The target is a DUF72 domain-containing protein from an Acidobacteriota bacterium.

Target sequence: MTHRERLTVPSDALDYFLSVVPGLENRLGAVLYQLPPFFKCDLQKLETFISVLPRGISAAFEFRHPSWFTSDVYRLLEKYHLALCIHDADEHTTPLELTAPFAYVRLRRTEYSGPLRREWQTRMQHWADMGTDVFAYIKHEDNPNAPLIALEFANGF

Starting binder: RRRRIRFFFDDDDDDALPASFDDALESGVFDLPEDDPVYPLASEGENVSFKAFTSPDGDLYGILTIDLSDADDDDDDFFPLVITLLLFFSSQ

All structures and binding effects described here were computed, and none is an experimental finding.

## Pro40 and Asp72

The first variant swapped binder Pro40 to Ala and Asp72 to Pro. Helical Pro40 had rested on target Tyr16, while loop residue Asp72 had no lasting contact. The pair was predicted to be harmless. Neither replacement engaged the target, suggesting that the proline contact was dispensable. The starting design remained the parent, which only an improvement would replace.

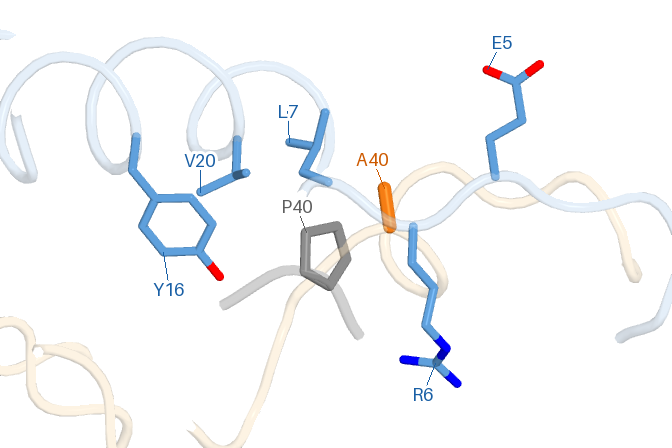
Pro40 to Ala near target Tyr16 and Val20, with the old side chain gray, the new one orange and target residues blue. Here and below, any dashes link polar atoms that lie close in one sampled model; the description keeps to bonds found in a majority of the models.

## Phe9 and Asp12

Binder Phe9 to Tyr came with Asp12 to Met. Phe9, in the first strand, had touched target Ile138, Ala150 and Ala154; loop residue Asp12 had paired with target Lys139, near the like-charged Asp142. The swaps were expected neither to help nor to hurt. Tyr9 met target His140 and Ala150, and Met12 found no partner. Relief of repulsion may have offset the lost salt bridge.

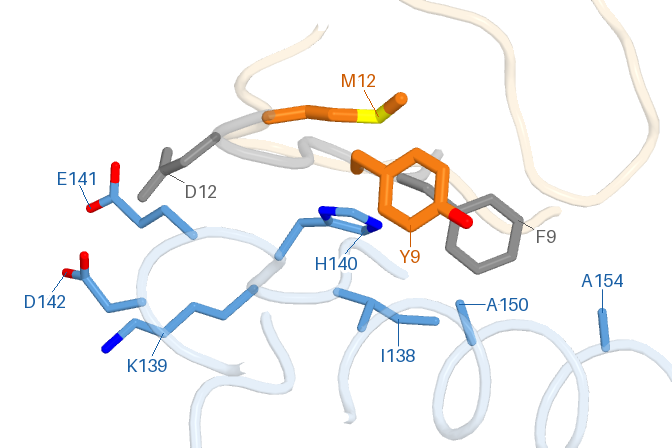
Phe9 to Tyr and Asp12 to Met, with target Ile138, Lys139, His140 and Ala150.

## Asp76

Asp76 to Ala altered a binder loop residue that had only grazed target His3. Predicted binding held level. Alanine made no regular contact, and there was probably little to lose.

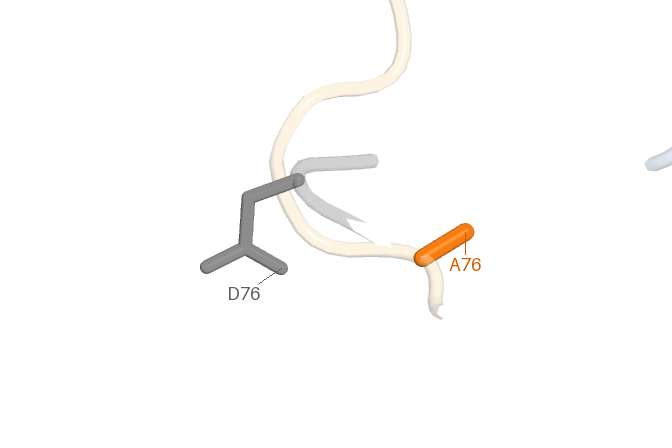
Asp76 to Ala, with the parent overlaid on the new pose and no target residue close enough to draw.

## Phe79

In the same binder loop, Phe79 to Tyr modified a ring lying against target Leu35, Phe39, Lys45 and Phe49. This swap was predicted to be tolerated. Tyrosine left that patch for target Arg6, perhaps because its hydroxyl suited the largely nonpolar surface poorly.

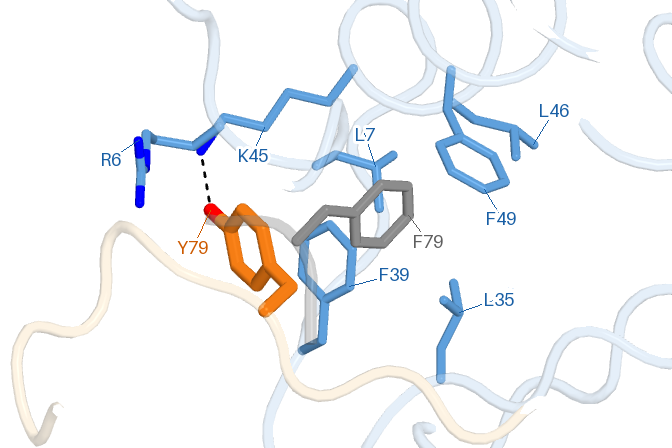
Phe79 to Tyr, with target Arg6, Leu35, Phe39 and Phe49.

## Arg4 and Phe78

This variant combined Arg4 to His and Phe78 to Leu, both in binder loops. Arg4 had touched target Ala128 and Gly131 and formed a salt bridge with Asp133; Phe78 had no steady partner. The expected effect was neutral. His4 hydrogen-bonded to Asp133 and kept a backbone bond to target Val134, while Leu78 reached target Pro10. These contacts may have covered for the salt bridge.

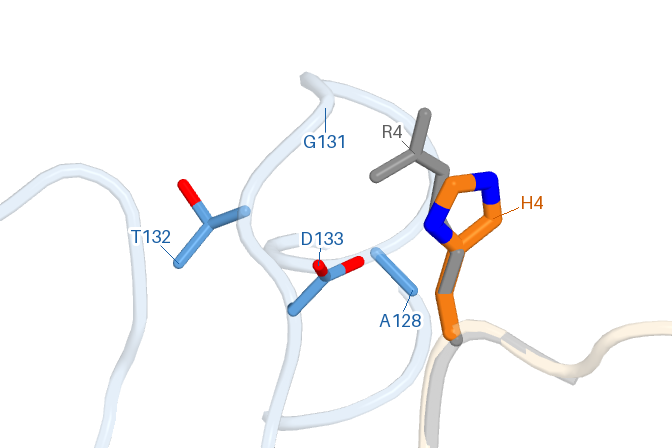
Arg4 to His beside target Ala128, Gly131 and Asp133.

## Leu86

Leu86 to His lay in the binder's fourth strand, where leucine had touched target Tyr104 and Phe135 and made backbone bonds with Gly29 and Ala30. It was predicted to be harmless, without benefit. Histidine kept those contacts, hydrogen-bonded to Tyr104 and reached target Tyr137. The cost of taking a polar ring out of water possibly cancelled the gain.

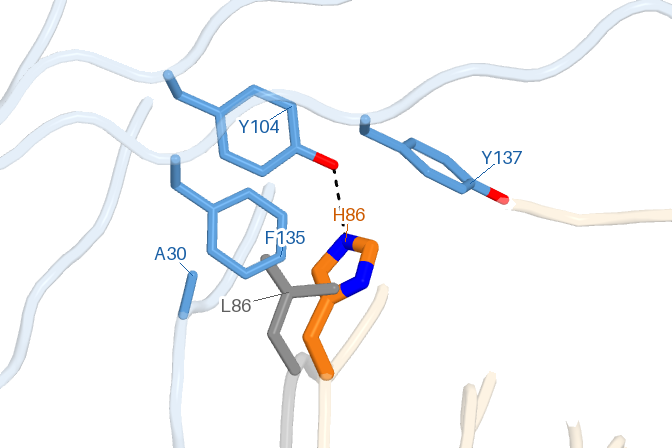
Leu86 to His among target Ala30, Tyr104, Phe135 and Tyr137.

## Isoleucine at position 79

Binder Phe79 to Ile removed the ring from the target patch around Leu35 and Phe49. The prediction showed no appreciable change. Isoleucine held no lasting contact, so filling this patch apparently mattered little.

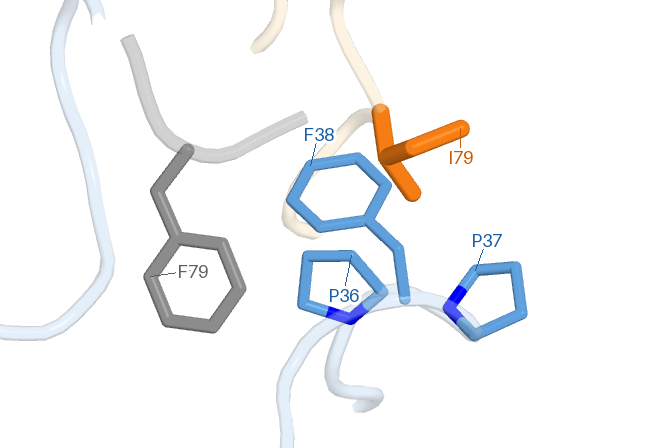
Phe79 to Ile near target Pro36, Pro37 and Phe38, with the parent overlaid on the new pose.

## Asp36 and Leu68

The binder loop swaps Asp36 to Val and Leu68 to Tyr came together. Asp36 had formed a salt bridge with target Arg27, and Leu68 had touched target Leu14. The combination was predicted to be tolerated. Val36 met target Gly23, and Tyr68 stayed on Leu14. Binder Phe30 and Asp31 now engaged Arg27, which may have compensated for the lost bridge.

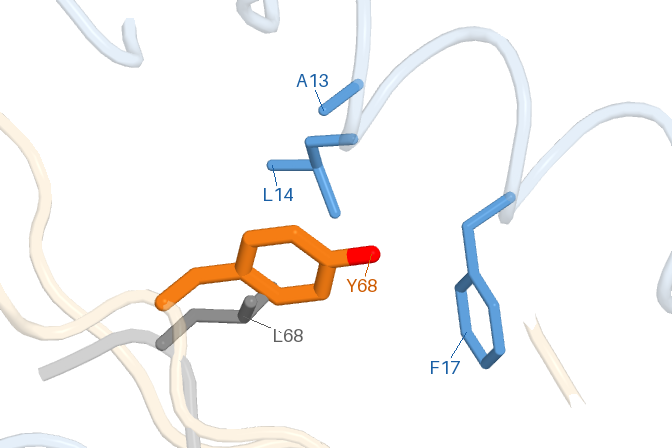
Leu68 to Tyr beside target Ala13, Leu14 and Phe17.

## Leu81 and Val82

Leu81 to Val and Val82 to Ile sat where the binder's fourth strand began. Leu81 had touched target Phe49, and Val82 had paired with the backbone of target Gln34. Neither gain nor loss was expected. Val81 touched target Tyr33 and Phe49, and Ile82 kept the pairing, as might be anticipated for such similar side chains.

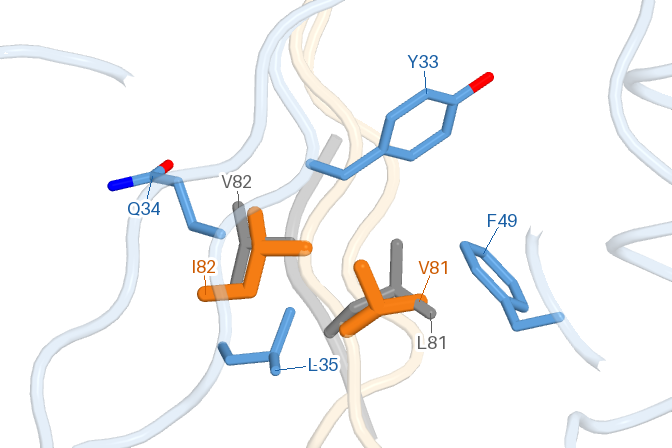
Leu81 to Val and Val82 to Ile, with target Tyr33, Gln34 and Phe49.

## Arg1 and Phe79

Binder Arg1 to Lys accompanied a repeat of Phe79 to Tyr. The terminal arginine had brushed target Gly156, and Phe79 had occupied its nonpolar patch. Together they were predicted to be harmless. Lys1 had no steady contact, Tyr79 only skimmed target Leu14 and Phe49, and binder Leu81 lost Phe49. Again the patch seemed optional.

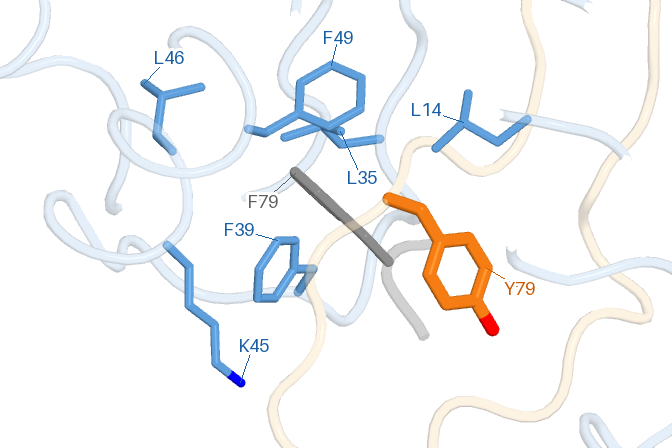
Phe79 to Tyr, with target Leu14, Leu35, Phe39 and Phe49.

## Gly45

Gly45 to Tyr put a side chain just after the binder's second helix, where glycine had made no regular contact. The swap was predicted to be advantageous, and this variant became the parent. Tyr45 settled against target Leu7, Ala13 and Tyr16 and hydrogen-bonded to the backbone of Ala13 and Phe17. Neighbouring binder Glu44 gained hydrogen bonds to target His3 and Tyr16. Tyrosine probably suited the site because its ring could cover nonpolar surface while its hydroxyl reached polar backbone atoms.

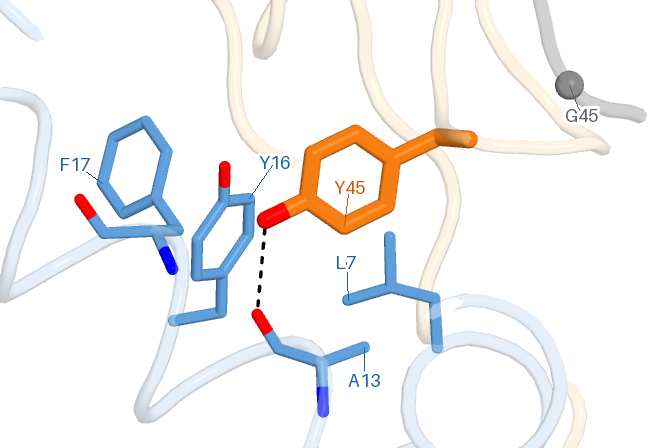
Gly45 to Tyr among target Leu7, Ala13, Tyr16 and Phe17, with the previous parent overlaid on the new pose.

## Ile5 and Leu81

The new parent received Ile5 to Glu and Leu81 to Ser. Ile5, in the first strand, had touched target Met124, Ala128, Val134 and Phe157; Leu81 had touched target Tyr33 and Phe49. The pair was predicted to be tolerated, although the binder shifted. Glu5 made only glancing contact, while Ser81 bonded to the backbone of target Gln34 and touched Pro36. New contacts, including binder Phe9 on target Tyr137, may have balanced the losses.

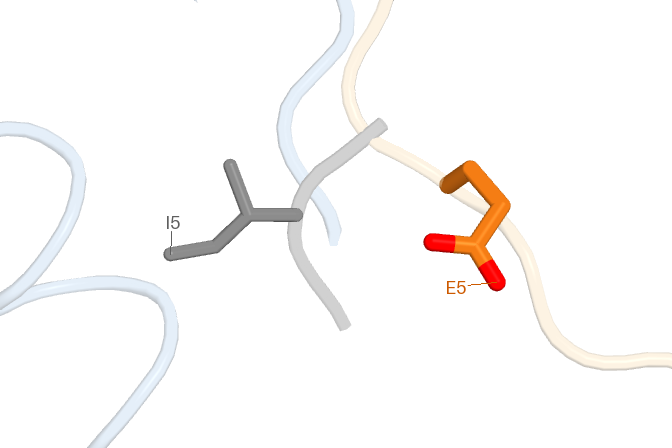
Ile5 to Glu, with the parent overlaid on the new pose and no target residue within drawing range.

## Methionine at position 79

Binder Phe79 to Met replaced a ring that had touched target Leu35, Phe39, Lys45, Leu46 and Phe49. Binding was expected to stay much the same. Methionine retained all but Lys45, presumably because its flexible nonpolar chain fitted the same surface.

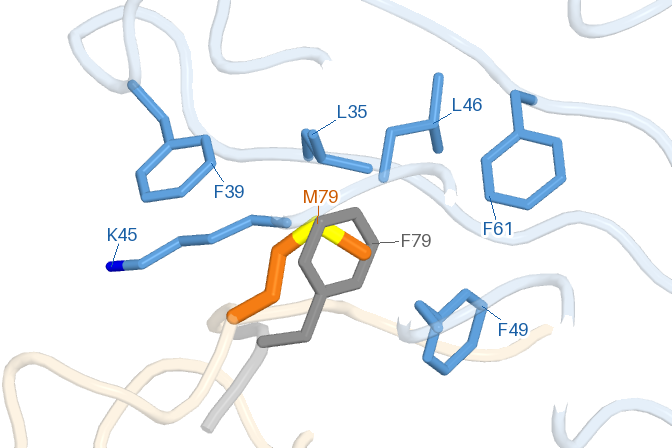
Phe79 to Met against target Leu35, Phe39, Leu46 and Phe49.

## Leu68 and Phe88

Binder Leu68 to Gln was paired with Phe88 to Tyr. Leu68 had rested on target Ala13 and Leu14; Phe88, in the fourth strand, had touched target Gly29 and bonded to the Arg27 backbone. This variant was predicted to be damaging and was dropped. Gln68 moved to target Leu7, and binder Tyr45 lost Ala13, whereas Tyr88 kept the old contacts and also leaned on Arg27. Since Tyr68 had earlier kept Leu14 in a tolerated variant, lost nonpolar packing at 68 was a plausible cause, but neither swap was tested alone.

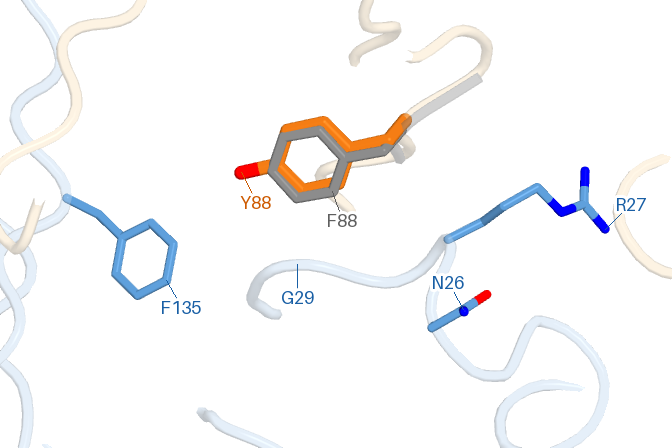
Phe88 to Tyr beside target Asn26, Arg27, Gly29 and Phe135.

## Pro18 and Ser43

Pro18 to Phe, in a binder loop, came with Ser43 to Asn, in the second helix. Neither old residue had steadily touched the target. The pair was expected to help and was carried forward. The replacements also lacked steady contacts, though binder Asp15 gained target His140 and binder Leu81 gained target Leu14 and Leu35. Direct contacts did not explain the result, and neither swap could be credited separately.

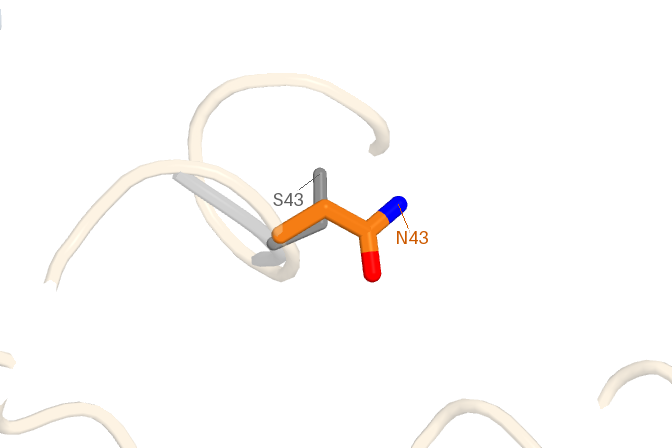
Ser43 to Asn, with no target residue near enough to show.

## What the predictions favored

The best design carried Gly45 to Tyr, Pro18 to Phe and Ser43 to Asn. It was predicted to bind far better than the start, with a confidently modelled interface.

Final binder: RRRRIRFFFDDDDDDALFASFDDALESGVFDLPEDDPVYPLANEYENVSFKAFTSPDGDLYGILTIDLSDADDDDDDFFPLVITLLLFFSSQ

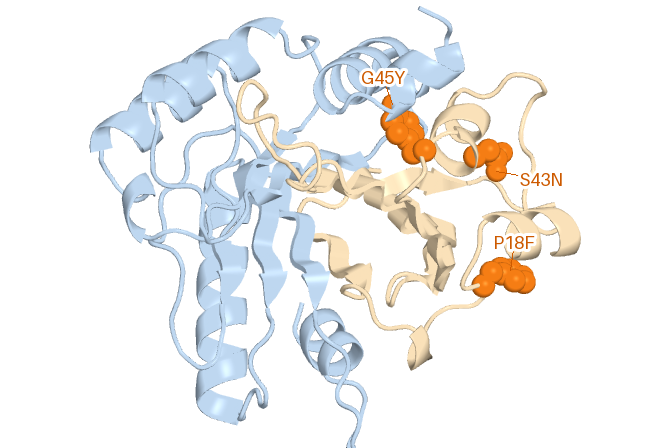
The final complex, with the target pale blue, the binder pale orange and the changed side chains as orange spheres.

The modelled interface rested on backbone pairing: binder residues 4 to 10 ran along target Val134 to Ile138, and binder residues 82 to 88 along target Arg27 to Gln34. Nonpolar side chains accompanied it, with binder Phe7 against target Met124 and Phe153, and binder Leu41, Ile66, Ile83 and Leu85 around target Phe17, although these were never varied.

The predictions most clearly favored tyrosine at binder position 45, offering both packing and hydrogen bonds. They also favored Phe18 with Asn43, for unclear reasons. They argued against combining Gln68 with Tyr88, making a large hydrophobic residue the safer choice at 68. Position 79 accepted Tyr, Ile and Met alike, the salt bridges from binder positions 4, 12 and 36 appeared replaceable, and extra polar contact at 86 brought no predicted gain.